# Reshaping a nanobody against a LytTR family regulator

A glutamate, the last of three in a row, sits on a strand of our target, a LytTR family transcriptional regulator (possibly just one domain of it). All structures and outcomes here are computed rather than measured, with each effect derived by comparing predicted interfaces.

Target: MDWDGNFSLMVDSEGQAGFRTIHADDILFFCVQQNQIIAHTLEEELFTGWYSLDRLWQALKLSDPRFYRTDRVYIVNLSKIKKLDREWGKIYFTEDPGPTSKHCYVARLKLSEVQSRITSLAAEGLS

Starting nanobody: EVQLVESGGGVVQPGGSLRLSCVASRITLSTKTMAWYRQTPGNQRDWLATIASSGRTNYADSVKGRFTVSRDNAKNTVYLQMNSLRPEDTALYYCRDLIGNYWGQGTLVTVSS

Modelled complex:
Amino acid sequence: MDWDGNFSLMVDSEGQAGFRTIHADDILFFCVQQNQIIAHTLEEELFTGWYSLDRLWQALKLSDPRFYRTDRVYIVNLSKIKKLDREWGKIYFTEDPGPTSKHCYVARLKLSEVQSRITSLAAEGLS
Amino acid sequence: EVQLVESGGGVVQPGGSLRLSCVASRITLSTKTMAWYRQTPGNQRDWLATIASSGRTNYADSVKGRFTVSRDNAKNTVYLQMNSLRPEDTALYYCRDLIGNYWGQGTLVTVSS
């Protein structure tokens, strides 16, 4: 069974506007903040209504090889990475990031695996 | 402690306009999704509008075309411009940091002839 890559996400945390469809191609990363999982695109912060990053990761790792759990609170679309600061484990999604640019982190122990996966994605034409 | 302080509420005639402000302290709003809600007595708080960190906006159908949310990151402030006000817009209006889950105290808007 093929997953179509679509997420049903909310523009407010209580779902009063219903769902909006966001394709995985537009997702930069998921993060946990204040016991909620938030999906980040370049332009928005969208609410998933999910509370377990572990369960999201279990599903995504079998569905879309671009996603990887880079640390305890992040799942990152590795195909969207434009800059990786290996000294601090900091991921950016633009070429020249500024102070307000979206970013997330990679645990130190996962840096080599992240680099390997980025390379494999490029070889498969998925980046 | 984090505080969100709304202001700009008041009494206005139907068809009138008001601009609400929400000033934040001890958090930086520029990285937050901010929202406006309103509440009438005995009811839950209704979502009205959201403004993402990028400035992208979303509106409830009941206010679309009449209300405009905006942000001024240099002043750490979010605004709600309310035009073509109706008696059913009478409510206590709140701003909220959706990411940190902080609420303001509310500012009262009364629309009556």

Numbering is sequential along each chain, not by an antibody scheme. Mutations are always in the binder, and target residues are marked as such.

That glutamate is target Glu45, initially hydrogen-bonded to binder Thr33 in CDR1 and Ser53 in CDR2. In CDR3, Ile99 lies against it and Arg96 pairs with target Glu14. Each design modifies the running best and is compared with it.

## Serine in place of Thr50, lysine in place of Ser54, histidine in place of Asn58

Are these CDR2 mutations worth making?

Result: Probably, yes; a gain in binding is predicted. Lys54 gives up serine's hydrogen bond to the target's Glu43 backbone and reaches its Thr100 backbone instead. His58 keeps the bond to target Glu44 and rests against target Arg20, formerly a hydrogen-bond partner. Ser50 remains peripheral. All three are carried forward, sharing the credit.

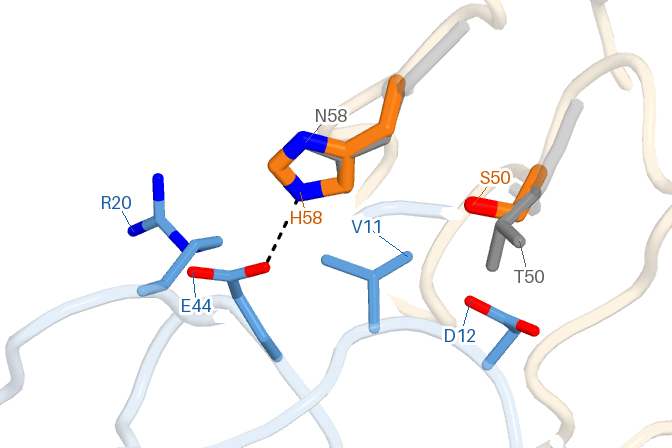
His58 and Ser50 near target Val11, Arg20 and Glu44, with old side chains gray, new ones orange and target residues blue. Dashes in these pictures mark polar contacts in a single prediction; the text goes by what most predictions agree on, which may be fewer bonds.

## Alanine in place of Ser50, lysine in place of Arg56, leucine in place of Ile99

True or false: predicted binding weakens.

Result: True, sharply. The binder docks differently: position 56 loses its salt bridge to target Glu44, and Leu99 lands on target Pro65, Ser120 and Leu121.

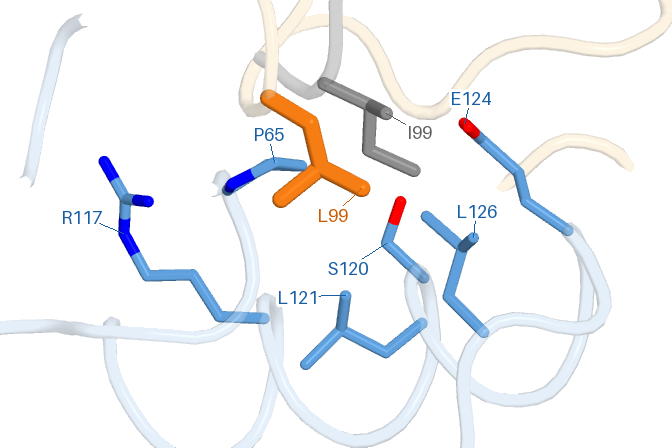
Leu99 near target Pro65, Ser120 and Leu121, with the old binder laid onto the new pose.

## Isoleucine in place of Thr33, arginine in place of Ser50, glutamine in place of Ala52

Do these raise, lower or preserve predicted binding?

Result: They lower it greatly, and the model cannot place the binder reliably. Isoleucine cannot reproduce threonine's hydrogen bond to target Glu45, and the larger CDR2 residues may crowd the interface.

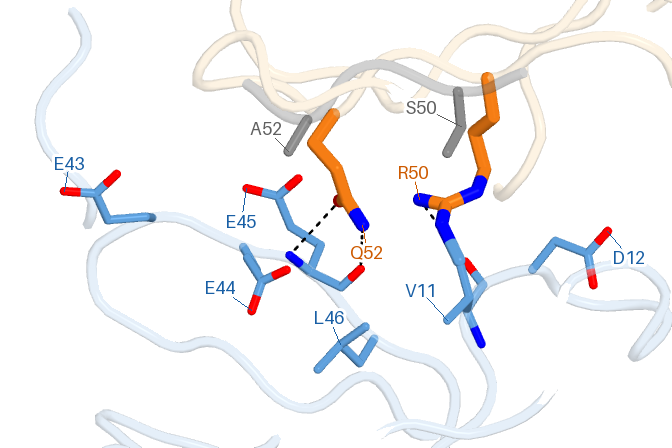
Gln52 and Arg50 near target Val11 and Glu44.

## Arginine in place of Ser53, tyrosine in place of Ile99, asparagine in place of Gly100

What affinity change is expected?

Result: A large decrease, with no dependable docking. Ile99 had nestled among target Gln33, Ile38, Glu45 and Phe47, where tyrosine may be too bulky.

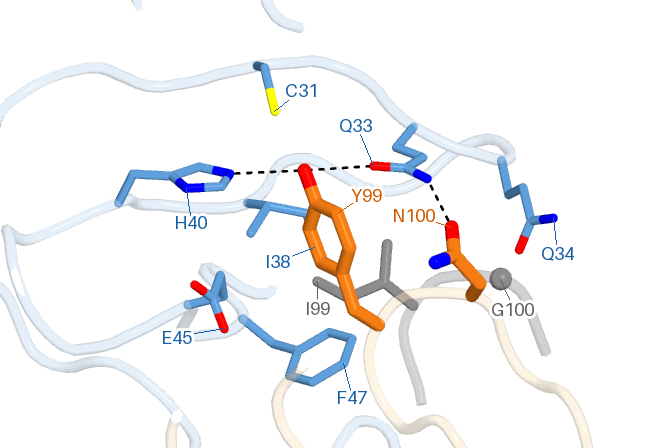
Tyr99 and Asn100 near target Gln34, Ile38 and Phe47.

## Tyrosine in place of Ala52, arginine in place of Ser53, valine in place of Ile99

Is this combination worthwhile?

Result: Probably not; binding is predicted to fall. The shorter Val99 no longer reaches target Ile38 or Phe47. Arg53 trades the bonds to target Glu45 for one to the target's Thr100 backbone, beside like-charged Lys102. Tyr52 still touches target Glu44.

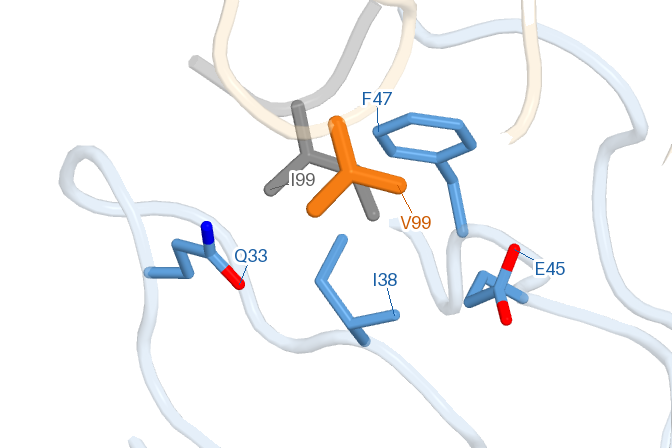
Val99 near target Gln33, Ile38, Glu45 and Phe47.

## Asparagine in place of Ser53, histidine in place of Arg56, threonine in place of Ile99

True or false: the modelled binder becomes weaker.

Result: True, much weaker, and its placement is uncertain. Threonine's hydroxyl may suit target Ile38 and Phe47 poorly, though the residues bonding to target Glu44 and Glu45 also change.

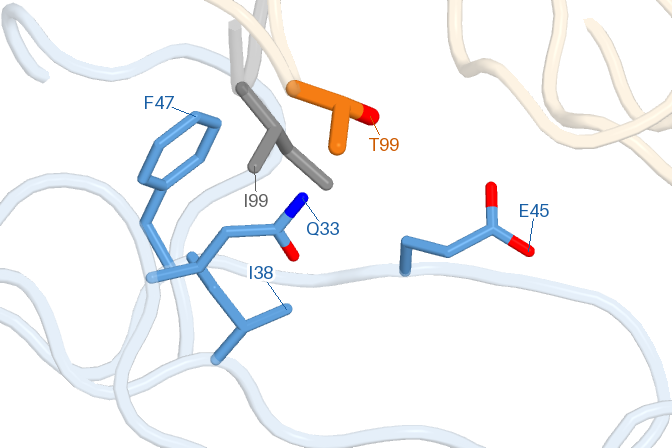
Thr99, laid onto the earlier pose, near target Ile38 and Phe47.

## Arginine in place of Lys32, valine in place of Ala52, lysine in place of Arg96

Does predicted binding rise, fall or hold?

Result: It falls steeply, which the contacts hardly explain. Lys96 keeps arginine's links to target Ser13 and Glu14, and positions 32 and 52 keep their neighbours. The binder's framework Tyr37 does lose its hydrogen bond to target Glu14.

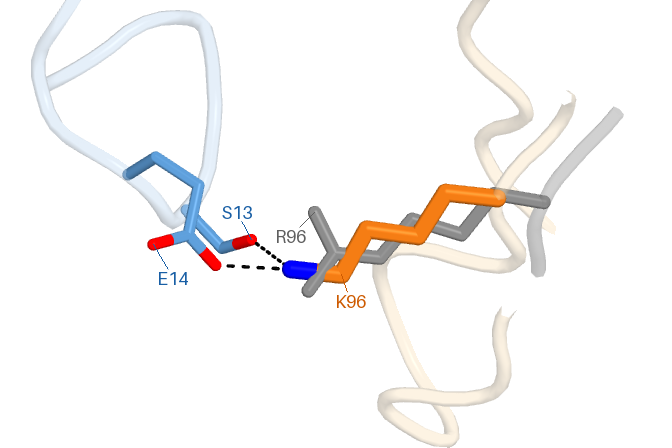
Lys96 beside target Ser13 and Glu14.

## Tyrosine in place of Ser53, lysine in place of Arg56, isoleucine in place of Leu98

How is affinity expected to change?

Result: Hardly at all, so the running best stays. Tyr53 exchanges hydrogen bonds for packing against target Glu45, Thr100 and Lys102, perhaps an even trade. Lys56 retains the salt bridge to target Glu44, and Ile98 the contacts with target Asp12 and Phe47.

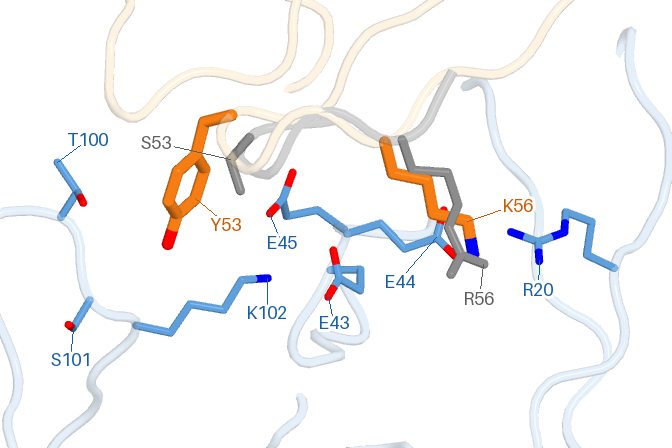
Lys56 and Tyr53 near target Glu44, Glu45 and Lys102.

## Methionine in place of Ala52, leucine in place of His58, serine in place of Gly100

Would these be worth adopting?

Result: Probably not; predicted binding drops heavily and no clear pose emerges. Leucine cannot supply histidine's hydrogen bond to target Glu44, and methionine may overfill the space beside it.

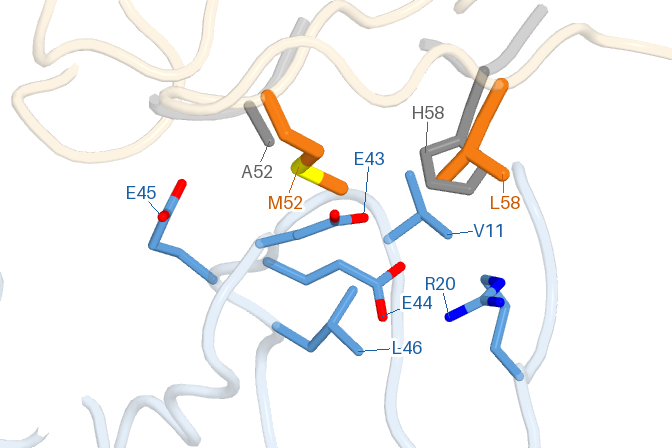
Met52 and Leu58 near target Arg20 and Glu44.

## Arginine in place of Ser30, alanine in place of Ser50, leucine in place of Arg56

True or false: these weaken computed binding.

Result: False; it barely shifts, and the running best stands. Leu56 still lies against target Glu44, losing the salt bridge but also the like-charge encounter with target Arg20; these may offset each other. Arg30 adds contact with target Thr100, while Ala50 stays marginal.

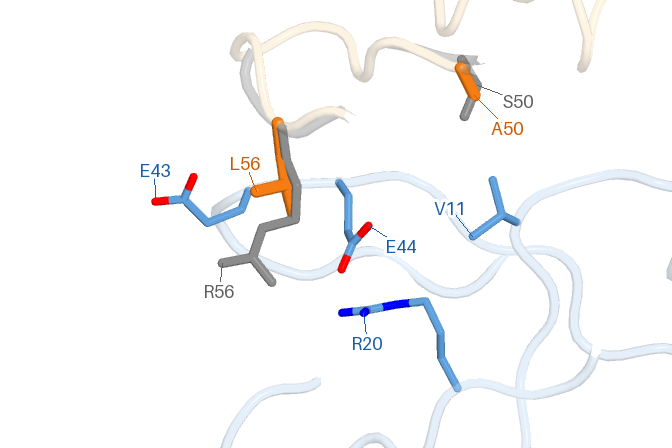
Leu56 and Ala50 near target Val11, Arg20 and Glu44.

## Threonine in place of Ser30, lysine in place of Thr33, isoleucine in place of Leu98

Is predicted binding raised, lowered or preserved?

Result: Raised, and all three are carried forward. Where threonine bonded to target Glu45, the longer Lys33 hydrogen-bonds to the backbone of both target Val11 and Glu45 and touches target Phe47. That bridging plausibly helps, since Thr30 makes no lasting contact and Ile98 keeps leucine's partners, but no design isolates it.

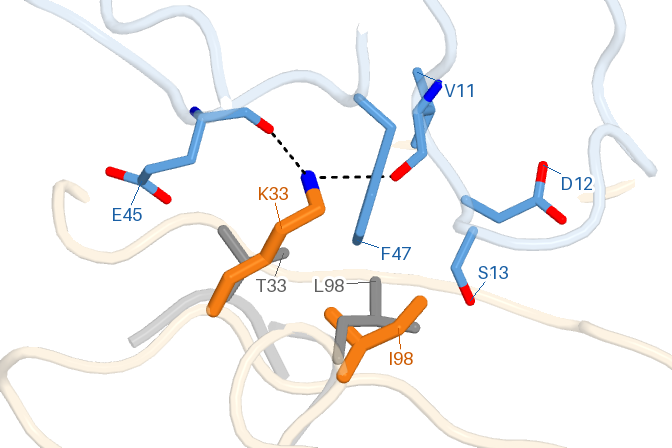
Lys33 and Ile98 near target Val11, Asp12, Glu45 and Phe47.

## Aspartate in place of Thr30, phenylalanine in place of Arg56, leucine in place of Thr57

What is the expected effect on affinity?

Result: An increase, making this the running best. Phe56 lies against target Glu43 and Glu44 without arginine's salt bridges or its charge near target Arg20, suggesting that packing can suffice here. Asp30 gains contact with target Thr100; Leu57 has no steady partner.

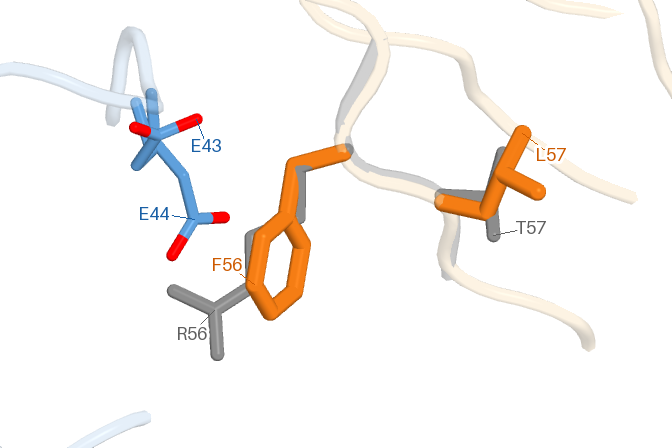
Phe56 and Leu57 near target Glu43 and Glu44.

## Serine in place of Thr31, tryptophan in place of Phe56, methionine in place of Arg96

Do these mutations pay off?

Result: Probably not; a large loss of binding is predicted. Ser31 and Trp56 keep their predecessors' contacts, but neutral Met96 loses target Ser13 and Glu14. Binder Tyr37 again loses its bond to that glutamate.

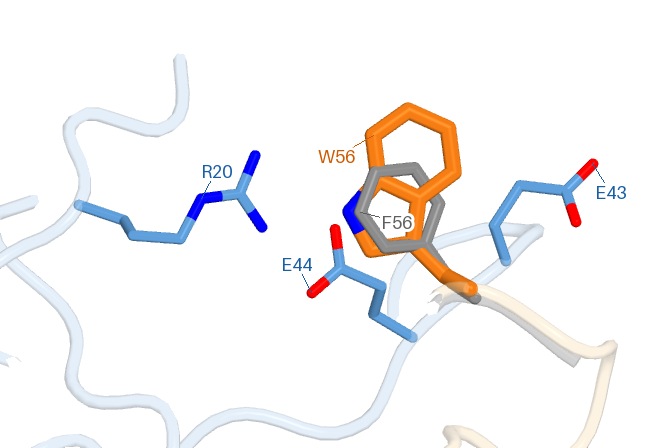
Trp56 near target Arg20, Glu43 and Glu44.

## Serine in place of Phe56, leucine in place of His58, threonine in place of Ile99

True or false: predicted affinity declines.

Result: True, severely, without a trustworthy pose. Serine offers target Glu43 and Glu44 little surface, leucine cannot hydrogen-bond, and threonine brings polarity toward target Ile38. Any could contribute.

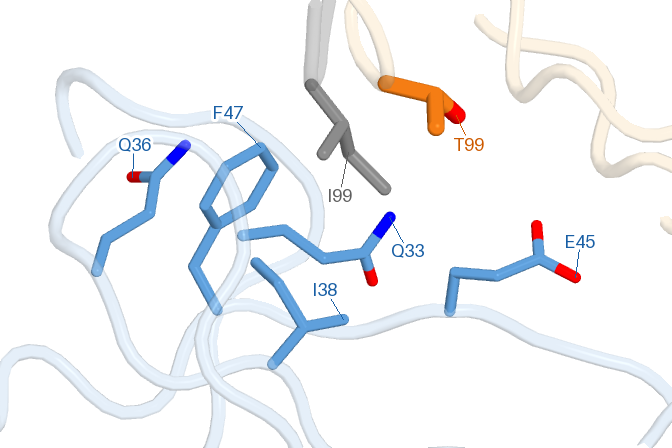
Thr99, laid onto the earlier pose, near target Ile38 and Phe47.

## Isoleucine in place of Thr31, lysine in place of Arg96, arginine in place of Gly100

Does modelled binding rise, fall or hold?

Result: It falls a long way. Binder positions 30 and 31 lose target Thr100, while Arg100 only grazes target Gln34. Lys96 keeps the salt bridge, but binder Tyr37 switches from target Glu14 to Asp12. Every Arg96 replacement loses that Glu14 bond, so arginine may help organize this corner.

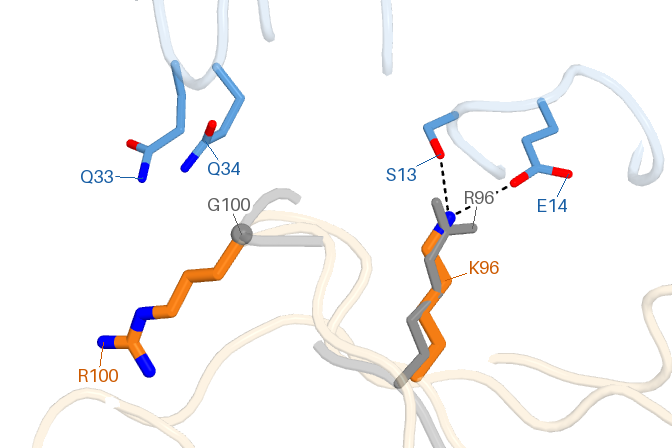
Lys96 and Arg100 near target Ser13, Glu14 and Gln34.

## Arginine in place of Lys33, serine in place of Phe56, leucine in place of Ile99

What should we expect of affinity?

Result: A large predicted decrease, with docking unresolved. Arginine and leucine preserve charge and hydrophobicity but alter shape around target Glu45, and serine removes the ring against target Glu43 and Glu44.

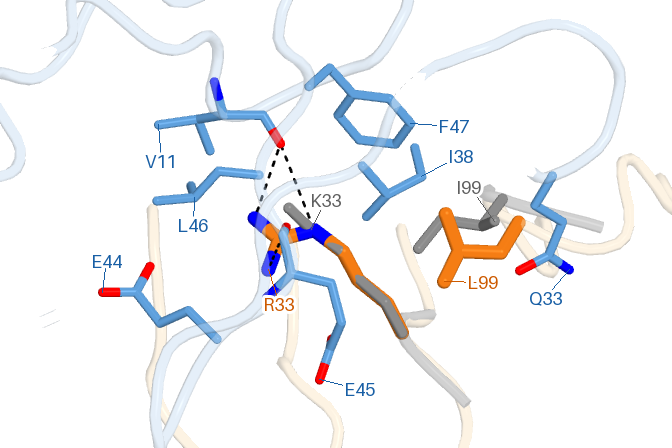
Leu99 and Arg33 near target Val11, Ile38 and Glu45.

## Phenylalanine in place of Ser50, phenylalanine in place of Ala52, proline in place of Phe56

Is this CDR2 set worth having?

Result: Probably not; predicted binding collapses and no pose is convincing. Rings replace small residues that only brushed target Val11 and Glu43 to Glu45, perhaps crowding them, while proline restricts the backbone.

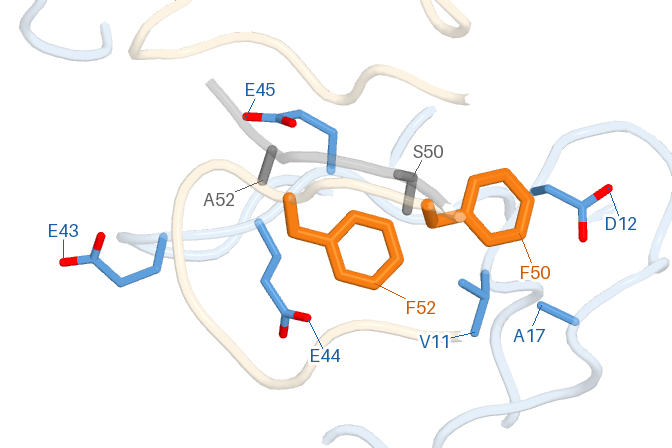
Phe52 and Phe50 near target Val11, Glu44 and Glu45.

## Glycine in place of Ser50, phenylalanine in place of Ser53, asparagine in place of His58

True or false: the predicted complex is weaker.

Result: True, by a wide margin. Phe53 leaves target Glu45 for Leu42, Glu43 and Lys102, Asn58 misses target Arg20 and Glu44, and Gly50 has no steady contact. Tyrosine was tolerated at 53, so ring size alone is an unlikely explanation.

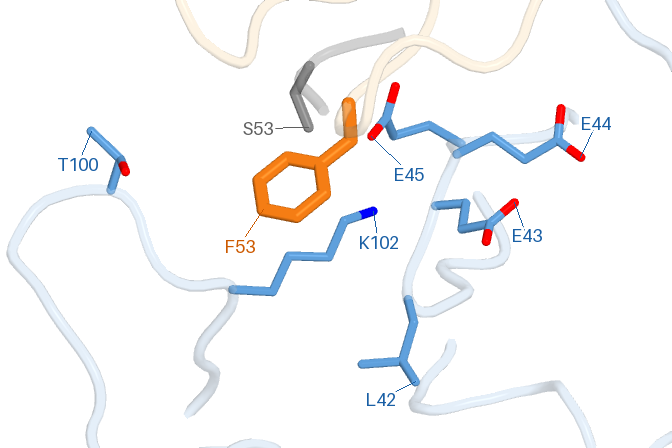
Phe53 near target Leu42, Glu43 and Lys102.

## Valine in place of Ala52, histidine in place of Lys54, alanine in place of Gly100

Do these raise, lower or preserve computed binding?

Result: They lower it markedly, leaving the pose in doubt. Histidine may lack lysine's reach to target Thr100, and the other mutations enlarge small residues close to the target.

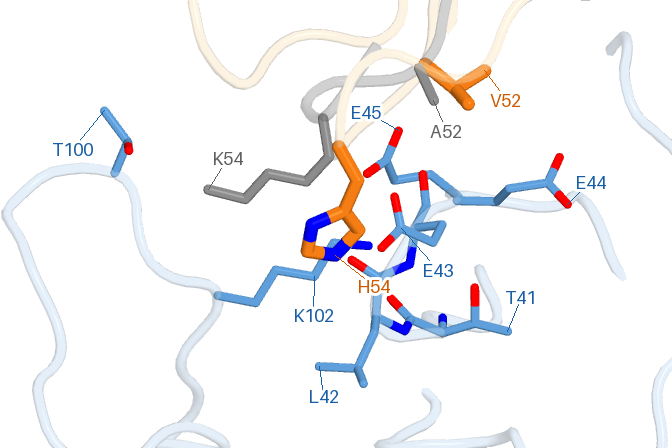
His54 and Val52, laid onto the earlier pose, near target Glu43, Glu44 and Thr100.

## What this target wants

The overall best is the design that introduced Asp30, Phe56 and Leu57. It has a confidently modelled interface and is predicted to bind far better than the start.

Final nanobody: EVQLVESGGGVVQPGGSLRLSCVASRITLDTKKMAWYRQTPGNQRDWLASIASKGFLHYADSVKGRFTVSRDNAKNTVYLQMNSLRPEDTALYYCRDIIGNYWGQGTLVTVSS

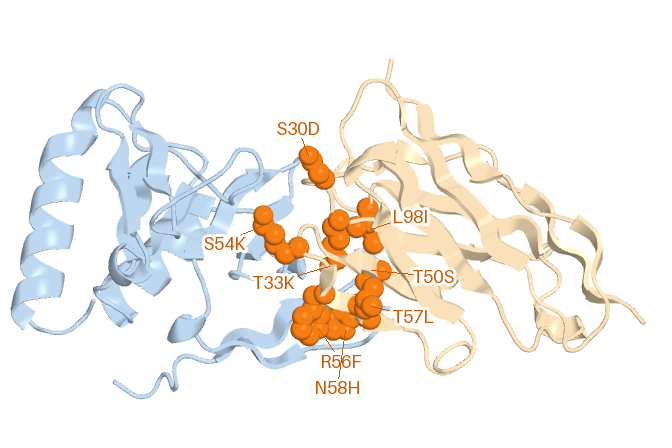
The final complex, with the target pale blue, the binder pale orange and side chains differing from the start as orange spheres.

Because mutations came in groups, single-position preferences are inferences. The predictions favor Ile99 against target Ile38 and Phe47, with Ile98 or Leu98 alongside, and Arg96 with Tyr37 at target Glu14. They favor long lysines at 33 and 54 reaching the target backbone, His58 bonding to target Glu44, and Phe56 covering target Glu43 and Glu44. Ser53 bonds to target Glu45, though tyrosine can serve. Framework Arg45 and Trp47, never varied, hold target Gln16.

The predictions argue against bulk at position 50, enlarging Ala52 or Gly100, and replacing Arg96 or Ile99 even with close relatives. Despite the site's many acidic residues, they favor shape and well-placed hydrogen bonds over simply adding positive charge.